The starting design is a nanobody (VHH) that sits against a Dicer dsRNA-binding fold domain-containing protein from durum wheat, touching it with all three CDRs. All the structures and outcomes here are a model's predictions, and none comes from an experiment. Numbering is sequential along each chain and follows no antibody scheme.

Target: MTEVTNSSCFGDGDQSITNRKKLREALLRQCKELDLICHGAHWILPRYTVLPSVSDGMYHASVRLRCLDFDMSLTGGLRPTPYEAKCSAAANMILELHKKAEEQEE

Starting design: QVQLQESGGGLVQPGGSLRLSCAASGSSVSRNTMGWYRQAPGKQRELVAAINRGGNTEYADSVKGRFTISRDNAKNTVYLQMNSLKPEDTAVYYCTARSLSRFAMYWGQGTQVTVSS

A model of the two together, with the target as the first chain:
Amino acid sequence: MTEVTNSSCFGDGDQSITNRKKLREALLRQCKELDLICHGAHWILPRYTVLPSVSDGMYHASVRLRCLDFDMSLTGGLRPTPYEAKCSAAANMILELHKKAEEQEE
Amino acid sequence: QVQLQESGGGLVQPGGSLRLSCAASGSSVSRNTMGWYRQAPGKQRELVAAINRGGNTEYADSVKGRFTISRDNAKNTVYLQMNSLKPEDTAVYYCTARSLSRFAMYWGQGTQVTVSS
Repeated sequence: MTEVTNSSCFGDGDQSITNRKKLREALLRQCKELDLICHGAHWILPRYTVLPSVSDGMYHASVRLRCLDFDMSLTGGLRPTPYEAKCSAAANMILELHKKAEEQEE
Repeated sequence: QVQLQESGGGLVQPGGSLRLSCAASGSSVSRNTMGWYRQAPGKQRELVAAINRGGNTEYADSVKGRFTISRDNAKNTVYLQMNSLKPEDTAVYYCTARSLSRFAMYWGQGTQVTVSS
């Protein structure tokens, strides 16, 4: 049965759909988490720019966080929707904020 | 735990001067963004002045040229020199420390400044 391998890929597709939903939900929480961080630190809320990709119908976003201590802009990964692109950028900003926090730790 | 203790508030006539002090413990003023906020009756708290780790400063437009924030790392103390005081400067003034590691701001108890004849 030379086509069985392709059938296995379709079975993995059902679990892949469930995993993508969980990953999407986790990604969407990153936008909210960045807002919470900014509120706690009394920073101006993040500013996003979202652009469609030229060649594939995907989106990418950048996010800027500006305060007295730093002015940073970071780009997220390509995502199927504009909102997911924003949250990908937010996730990268959260990682960078933790890195800067560790660099300033005494 | 970061603790901030303000002092130097009081009653002063228009055109007068006051110097507020903020002694910090539990963290170094040189490692944090330090600041002063104020709250007048019936109004929201507003930023007055801030100083970051590198010594860069920021001022509200309403106090620019009249107020100066500074710090003394050896005494672990932050100051607000307030000159040419006006009745509209009347407020409770709060010292703040912004902790990047906790993504949070710490506040002192406040000191009253009253500018009145």

CDR3 makes the broadest contact. The binder's L100 and F103 lie against the target's helices, L100 at K100, A101 and Q104 and F103 at I37, L97 and H98. L100 also touches the target's W43, as does the binder's R98, while the binder's M105 and W107 meet the target's H42. In CDR1 and CDR2, R31 and R53 hydrogen-bond to the target's Q104, and T33, N52 and E58 engage the target loop carrying L68 and D69.

Each step mutates the binder and is compared with the parent, the best design so far. Mutations carry forward only when the variant becomes the parent.

Step 1, N52S/R98K, is a large predicted loss. In the parent, N52 (CDR2) and R98 (CDR3) hydrogen-bond to the target backbone at L68 and A41, respectively. Serine is shorter than asparagine and lysine lacks arginine's flat, multi-donor tip, so either bond could suffer. The variant has no reliable pose in which to check.

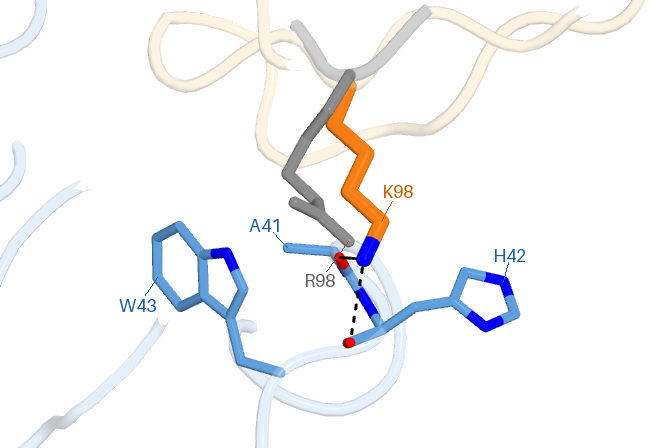
R98K beside the target's A41, H42 and W43, with the old side chain gray, the new one orange and the target blue. Dashes in these pictures mark polar contacts in a single prediction; the text follows the consensus of the predictions, so the two can differ.

Step 2, S28I/M105L, ranks higher and becomes the parent. Position 28 in CDR1 makes no lasting contact as either residue. In CDR3, L105 still rests on the target's H42 but lacks the backbone hydrogen bond that M105 makes with the target's G40. The binder's R31 gains hydrogen bonds to the target's Q104 and E105, while R53 loses its bond to Q104 and R98 its packing on A41. These mixed changes do not clearly explain the gain.

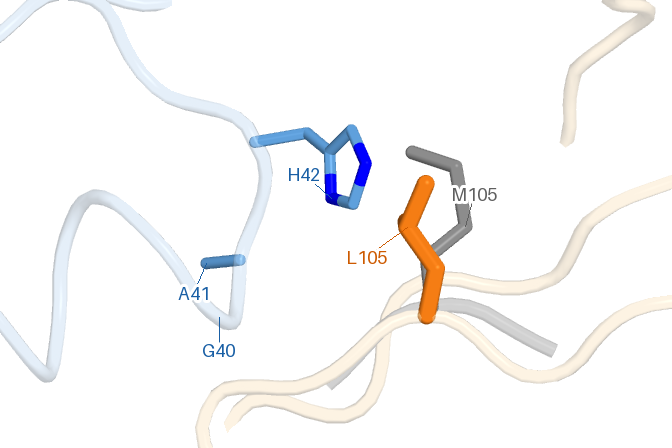
M105L with the target's G40, A41 and H42.

With R53K/S99R in step 3, computed binding goes down sharply. The parent's R53 (CDR2) leans on the target's Q104, and S99 (CDR3) has no stable partner. No dependable pose emerges, so the cause stays open.

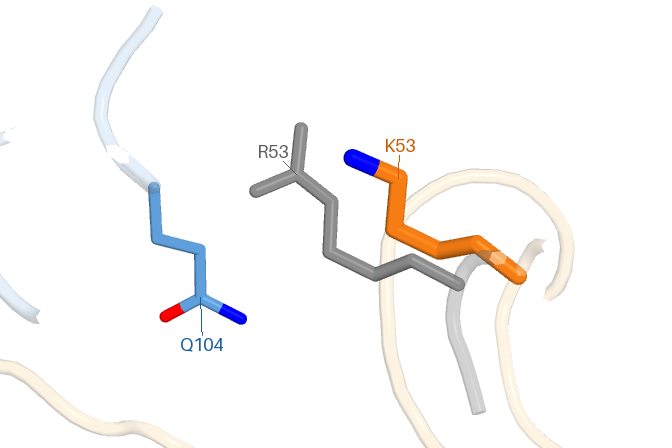
R53K next to the target's Q104.

Step 4, R98N/S99R, ranks lower. In this parent, R98 forms a salt bridge with the target's D69 and packs against its W43. The short, neutral N98 keeps only the hydrogen bond to the A41 backbone, which plausibly accounts for the loss. R99 finds no steady partner, and the binder's R31 loses its bond to the target's E105.

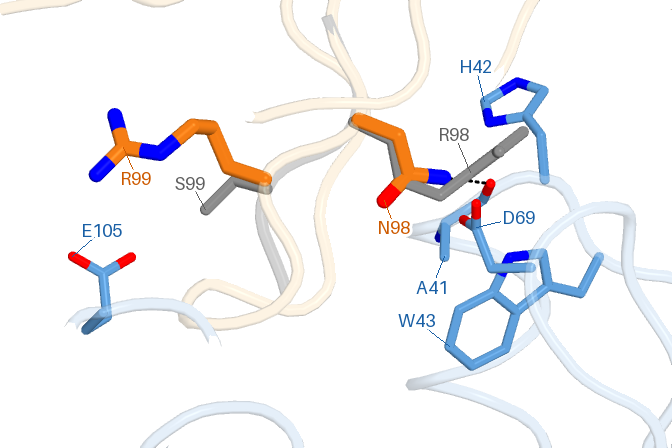
R98N/S99R with the target's A41, H42, W43, D69 and E105.

In step 5, R31S/I51K, predicted affinity decreases greatly, and the binder cannot be placed with confidence. Serine probably cannot reach the target's E105 backbone as R31 does. I51 in CDR2 only grazes the target's L68, but this position usually points into a nanobody's core, where lysine fits poorly.

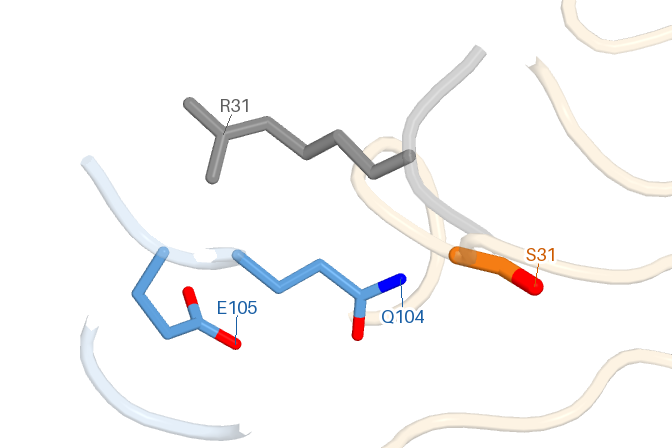
R31S overlaid on the parent's pose, near the target's Q104 and E105.

Step 6, N52L/L105H, brings a large predicted loss and no reliable pose. Leucine cannot supply the side-chain hydrogen bond that N52 gives the target's L68 backbone. Histidine at 105 also puts a polar ring where leucine lies against the target's H42. Either could be responsible.

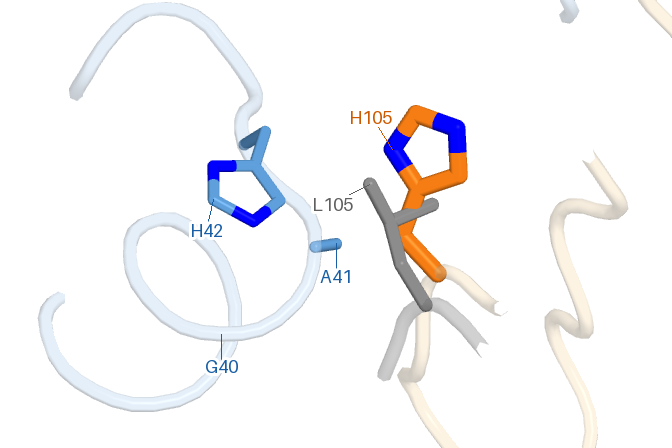
L105H beside the target's G40, A41 and H42.

With N32L/S99R in step 7, computed binding goes up substantially, and this variant is the new parent. N32 in CDR1 only brushes the target's Q104, whereas L32 packs against it. R99 forms a salt bridge with the target's E105, where serine had no partner. The binder's I28 and R31 now also lie against Q104, and R31 adds a hydrogen bond to its backbone.

Glutamine has a polar tip but a short hydrocarbon stem that nonpolar side chains can cover, and CDR1 appears to close around it. Since S99R was also in the lower-ranked variants of steps 3 and 4, its value may depend on the residues around it.

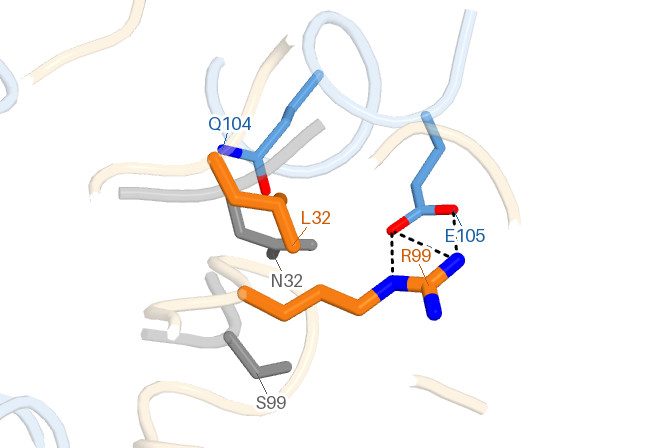
N32L/S99R with the target's Q104 and E105.

Step 8, I28S/L32N, ranks far lower. It returns both CDR1 positions to small polar residues, removing the side chains with which I28 covers the target's Q104 and E105 and L32 covers Q104. R99 remains, yet the pose becomes uncertain, which suggests that it needs the nonpolar CDR1 surface beside it.

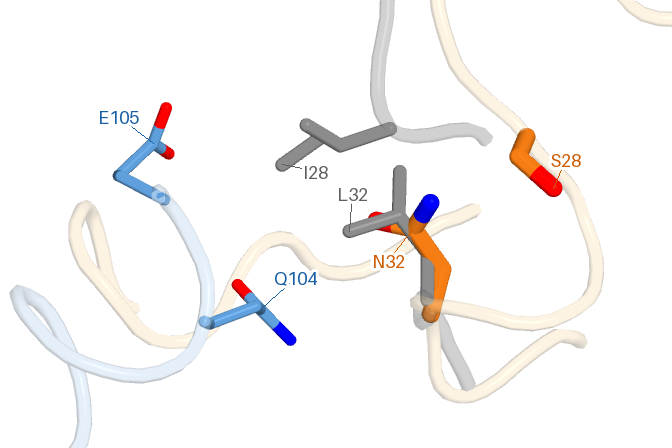
I28S/L32N overlaid on the parent's pose at the target's Q104 and E105.

For I28S/N52S in step 9, predicted affinity decreases steeply, again without a trustworthy pose. Both side chains shrink, which would weaken the hold on two separate target sites: Q104 and E105 for I28, and L68 for N52.

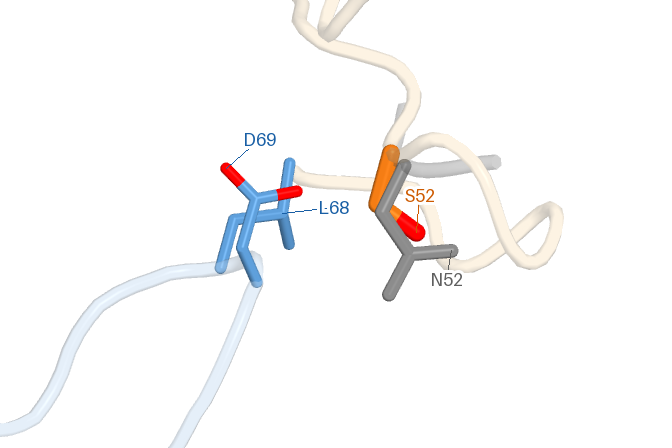
N52S near the target's L68 and D69.

Step 10, R98Q/R99K, is a predicted loss. K99 preserves the salt bridge with the target's E105. Q98 keeps the A41 backbone bond and the W43 packing and even hydrogen-bonds to W43, but it loses the A41 packing and, being neutral, the salt bridge with D69. The binder's W107 gains contact with the target's H42, while L100 and S101 lose packing on the target's F70 and E105, respectively. As in step 4, the missing charge at 98 is a likely contributor.

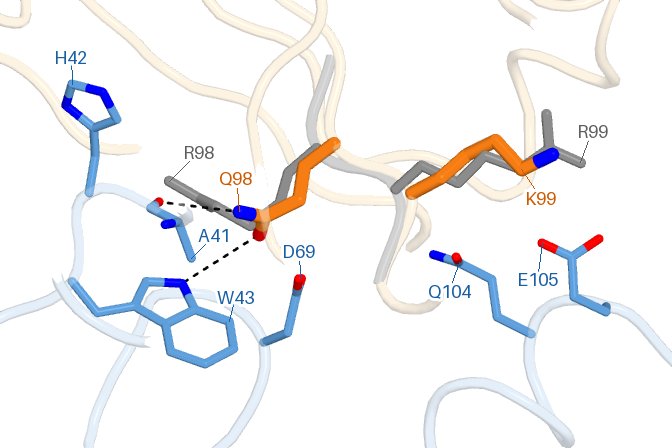
R98Q/R99K with the target's A41, H42, W43, D69, Q104 and E105.

In step 11, R31L/T33K, computed binding goes down a long way, and no convincing pose remains. Leucine cannot make R31's side-chain hydrogen bond to the target's Q104 backbone. Lysine at 33 complements the charge of the target's D69, but may be too long for a spot where the compact T33 already hydrogen-bonds to it.

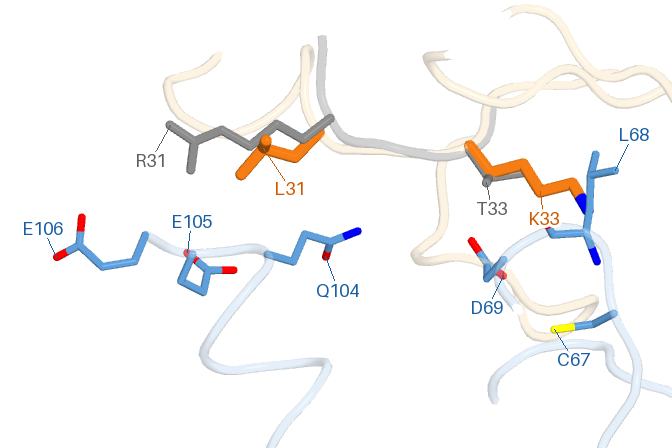
R31L/T33K overlaid on the parent's pose, with the target's L68, D69, Q104 and E105 among the residues drawn.

Step 12, N52S/L100F, ranks much lower. The binder's L100 nestles among the target's W43, F70, K100, A101 and Q104, and a rigid aromatic ring may not fit there. With N52 also shortened and the pose unresolved, that remains an inference.

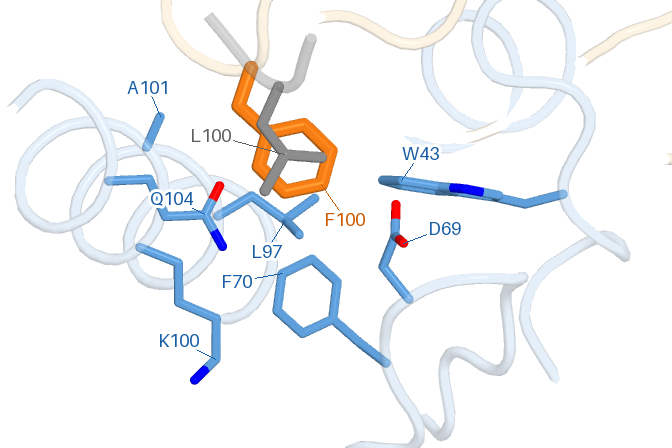
L100F among target residues including W43, F70, K100, A101 and Q104.

Step 13, L32E/L105I, gives a large predicted loss. I105 keeps the contact with the target's H42 and restores the backbone bond to G40. E32, however, makes no lasting contact, and the binder's I28 and R31 lose their packing on the target's Q104, along with R31's bond to its backbone. The lost contacts point to position 32, where a carboxylate is a poor substitute for leucine and may be repelled by the target's nearby E105.

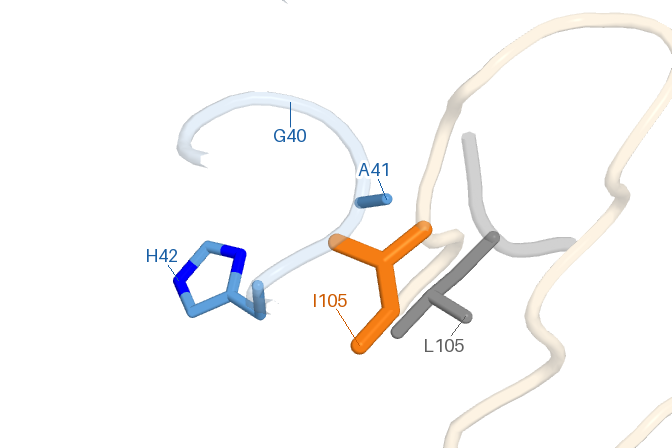
L105I with the target's G40, A41 and H42.

With N52S/R98K in step 14, predicted affinity decreases. This pair left no reliable pose in step 1, but on the present parent the complex holds together. S52 still touches the target's L68 but loses the backbone hydrogen bond. K98 retains the contacts with A41 and W43 but not the salt bridge with D69, and the binder's L100 slips off the target's F70. Positive charge alone seems insufficient at 98; arginine's reach and shape probably matter too.

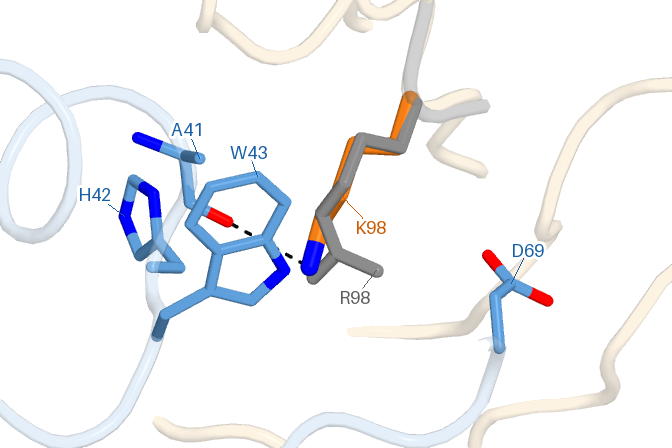
R98K with the target's A41, H42, W43 and D69.

Step 15, R31K/L100H, ranks far lower and yields no dependable pose. Lysine keeps the charge at 31 but may not reproduce arginine's hold on the target's Q104. Histidine brings a polar ring into the largely nonpolar site that the binder's L100 fills.

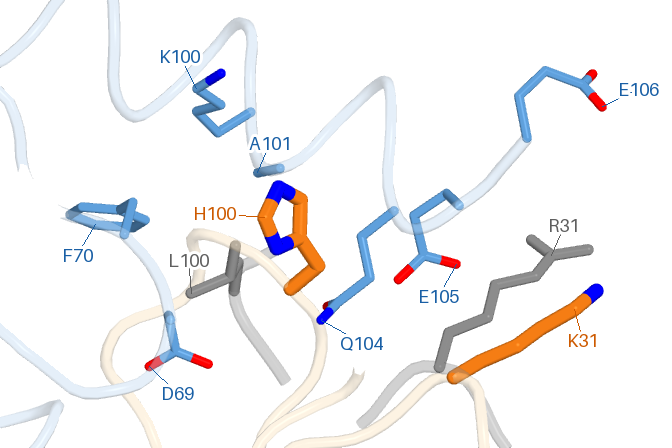
R31K/L100H overlaid on the parent's pose, with target residues including F70, K100, A101, Q104 and E105.

For L32D/R98Y in step 16, computed binding goes down heavily, and the binder's placement is uncertain. Aspartate, like glutamate in step 13, replaces the leucine against the target's Q104 with a negative charge. Tyrosine at 98 cannot form the salt bridge with D69.

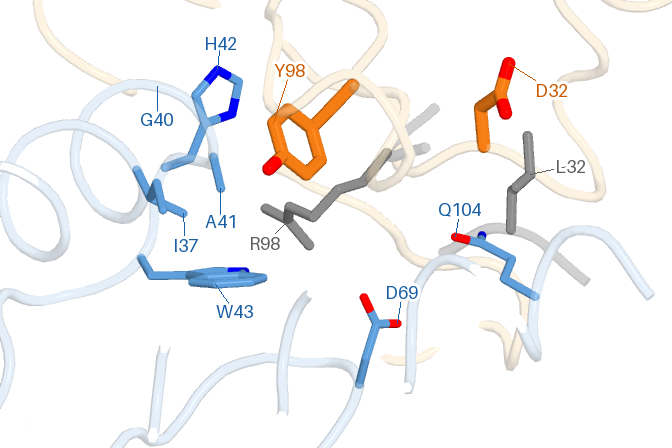
L32D/R98Y with target residues including A41, W43, D69 and Q104.

Step 17, R98F/L100T, is a large predicted loss with no clear pose. Phenylalanine offers neither R98's hydrogen bond to the target's A41 nor its charge for D69. The smaller, more polar threonine probably underfills the site beside the target's W43.

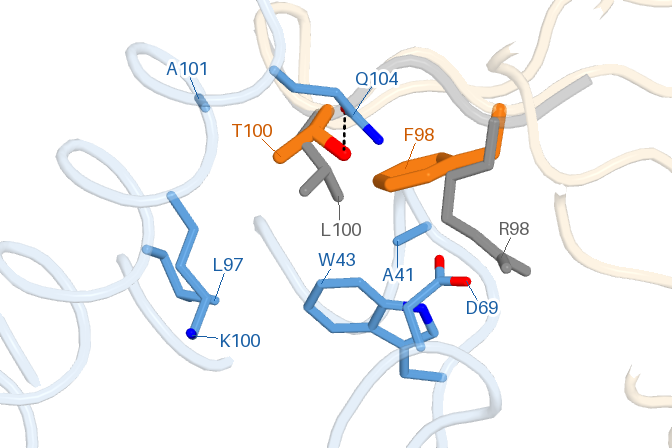
R98F/L100T with target residues including A41, W43, D69, K100 and A101.

In step 18, R98K/S101L, predicted affinity decreases sharply. K98 keeps only its hydrogen bond to the target's A41. S101 in CDR3 hydrogen-bonds to the target's E105, whereas L101 packs on the target's L97, H98 and A101. The binder's F103 gains contact with the target's G40, but I28 and L100 come away from Q104, and the framework's Y37 from H42. The new nonpolar contacts may come at the price of shifting the binder on the helix.

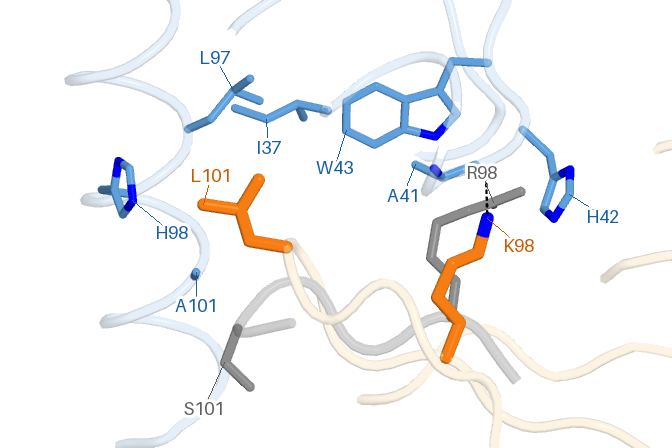
R98K/S101L with target residues including A41, W43, L97, H98 and A101.

The best design overall is the one from step 7, which carries S28I/N32L/S99R/M105L. It ranks far higher than the start, and its interface is predicted with confidence.

Final design: QVQLQESGGGLVQPGGSLRLSCAASGSIVSRLTMGWYRQAPGKQRELVAAINRGGNTEYADSVKGRFTISRDNAKNTVYLQMNSLKPEDTAVYYCTARRLSRFALYWGQGTQVTVSS

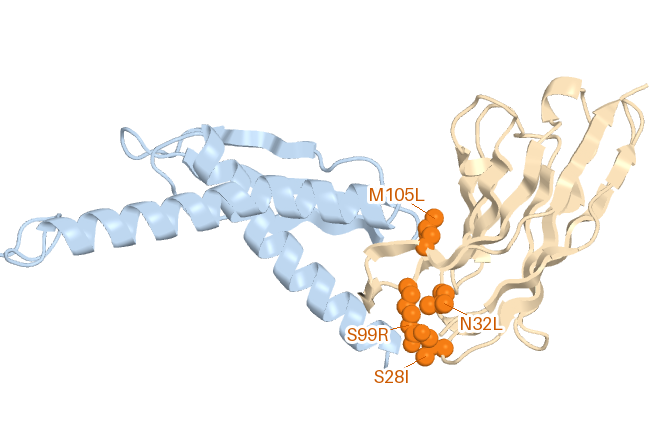
The final complex, with the target pale blue, the binder pale orange and the side chains that differ from the start as orange spheres.

The predictions favor a binder that surrounds the target's Q104 and E105. That means nonpolar side chains at binder positions 28 and 32, arginine at 31, a positive charge at 99 and a small hydrogen-bonding residue at 101. In the middle of the interface they favor R98, which links the target's A41, W43 and D69, and leucine at 100. At the edges, T33 and N52 provide hydrogen bonds to the target's D69 and L68, and an aliphatic residue at 105 covers H42. The binder's F103 lies against the target's I37, L97 and H98, although no step tests it.

Mutations came in pairs, so these preferences are inferences. On that evidence, avoid acidic residues at 32, a return to small polar residues at 28 and 32, and rings or threonine at 100. Avoid replacing R31, N52 or R98 as well, even with a close chemical relative.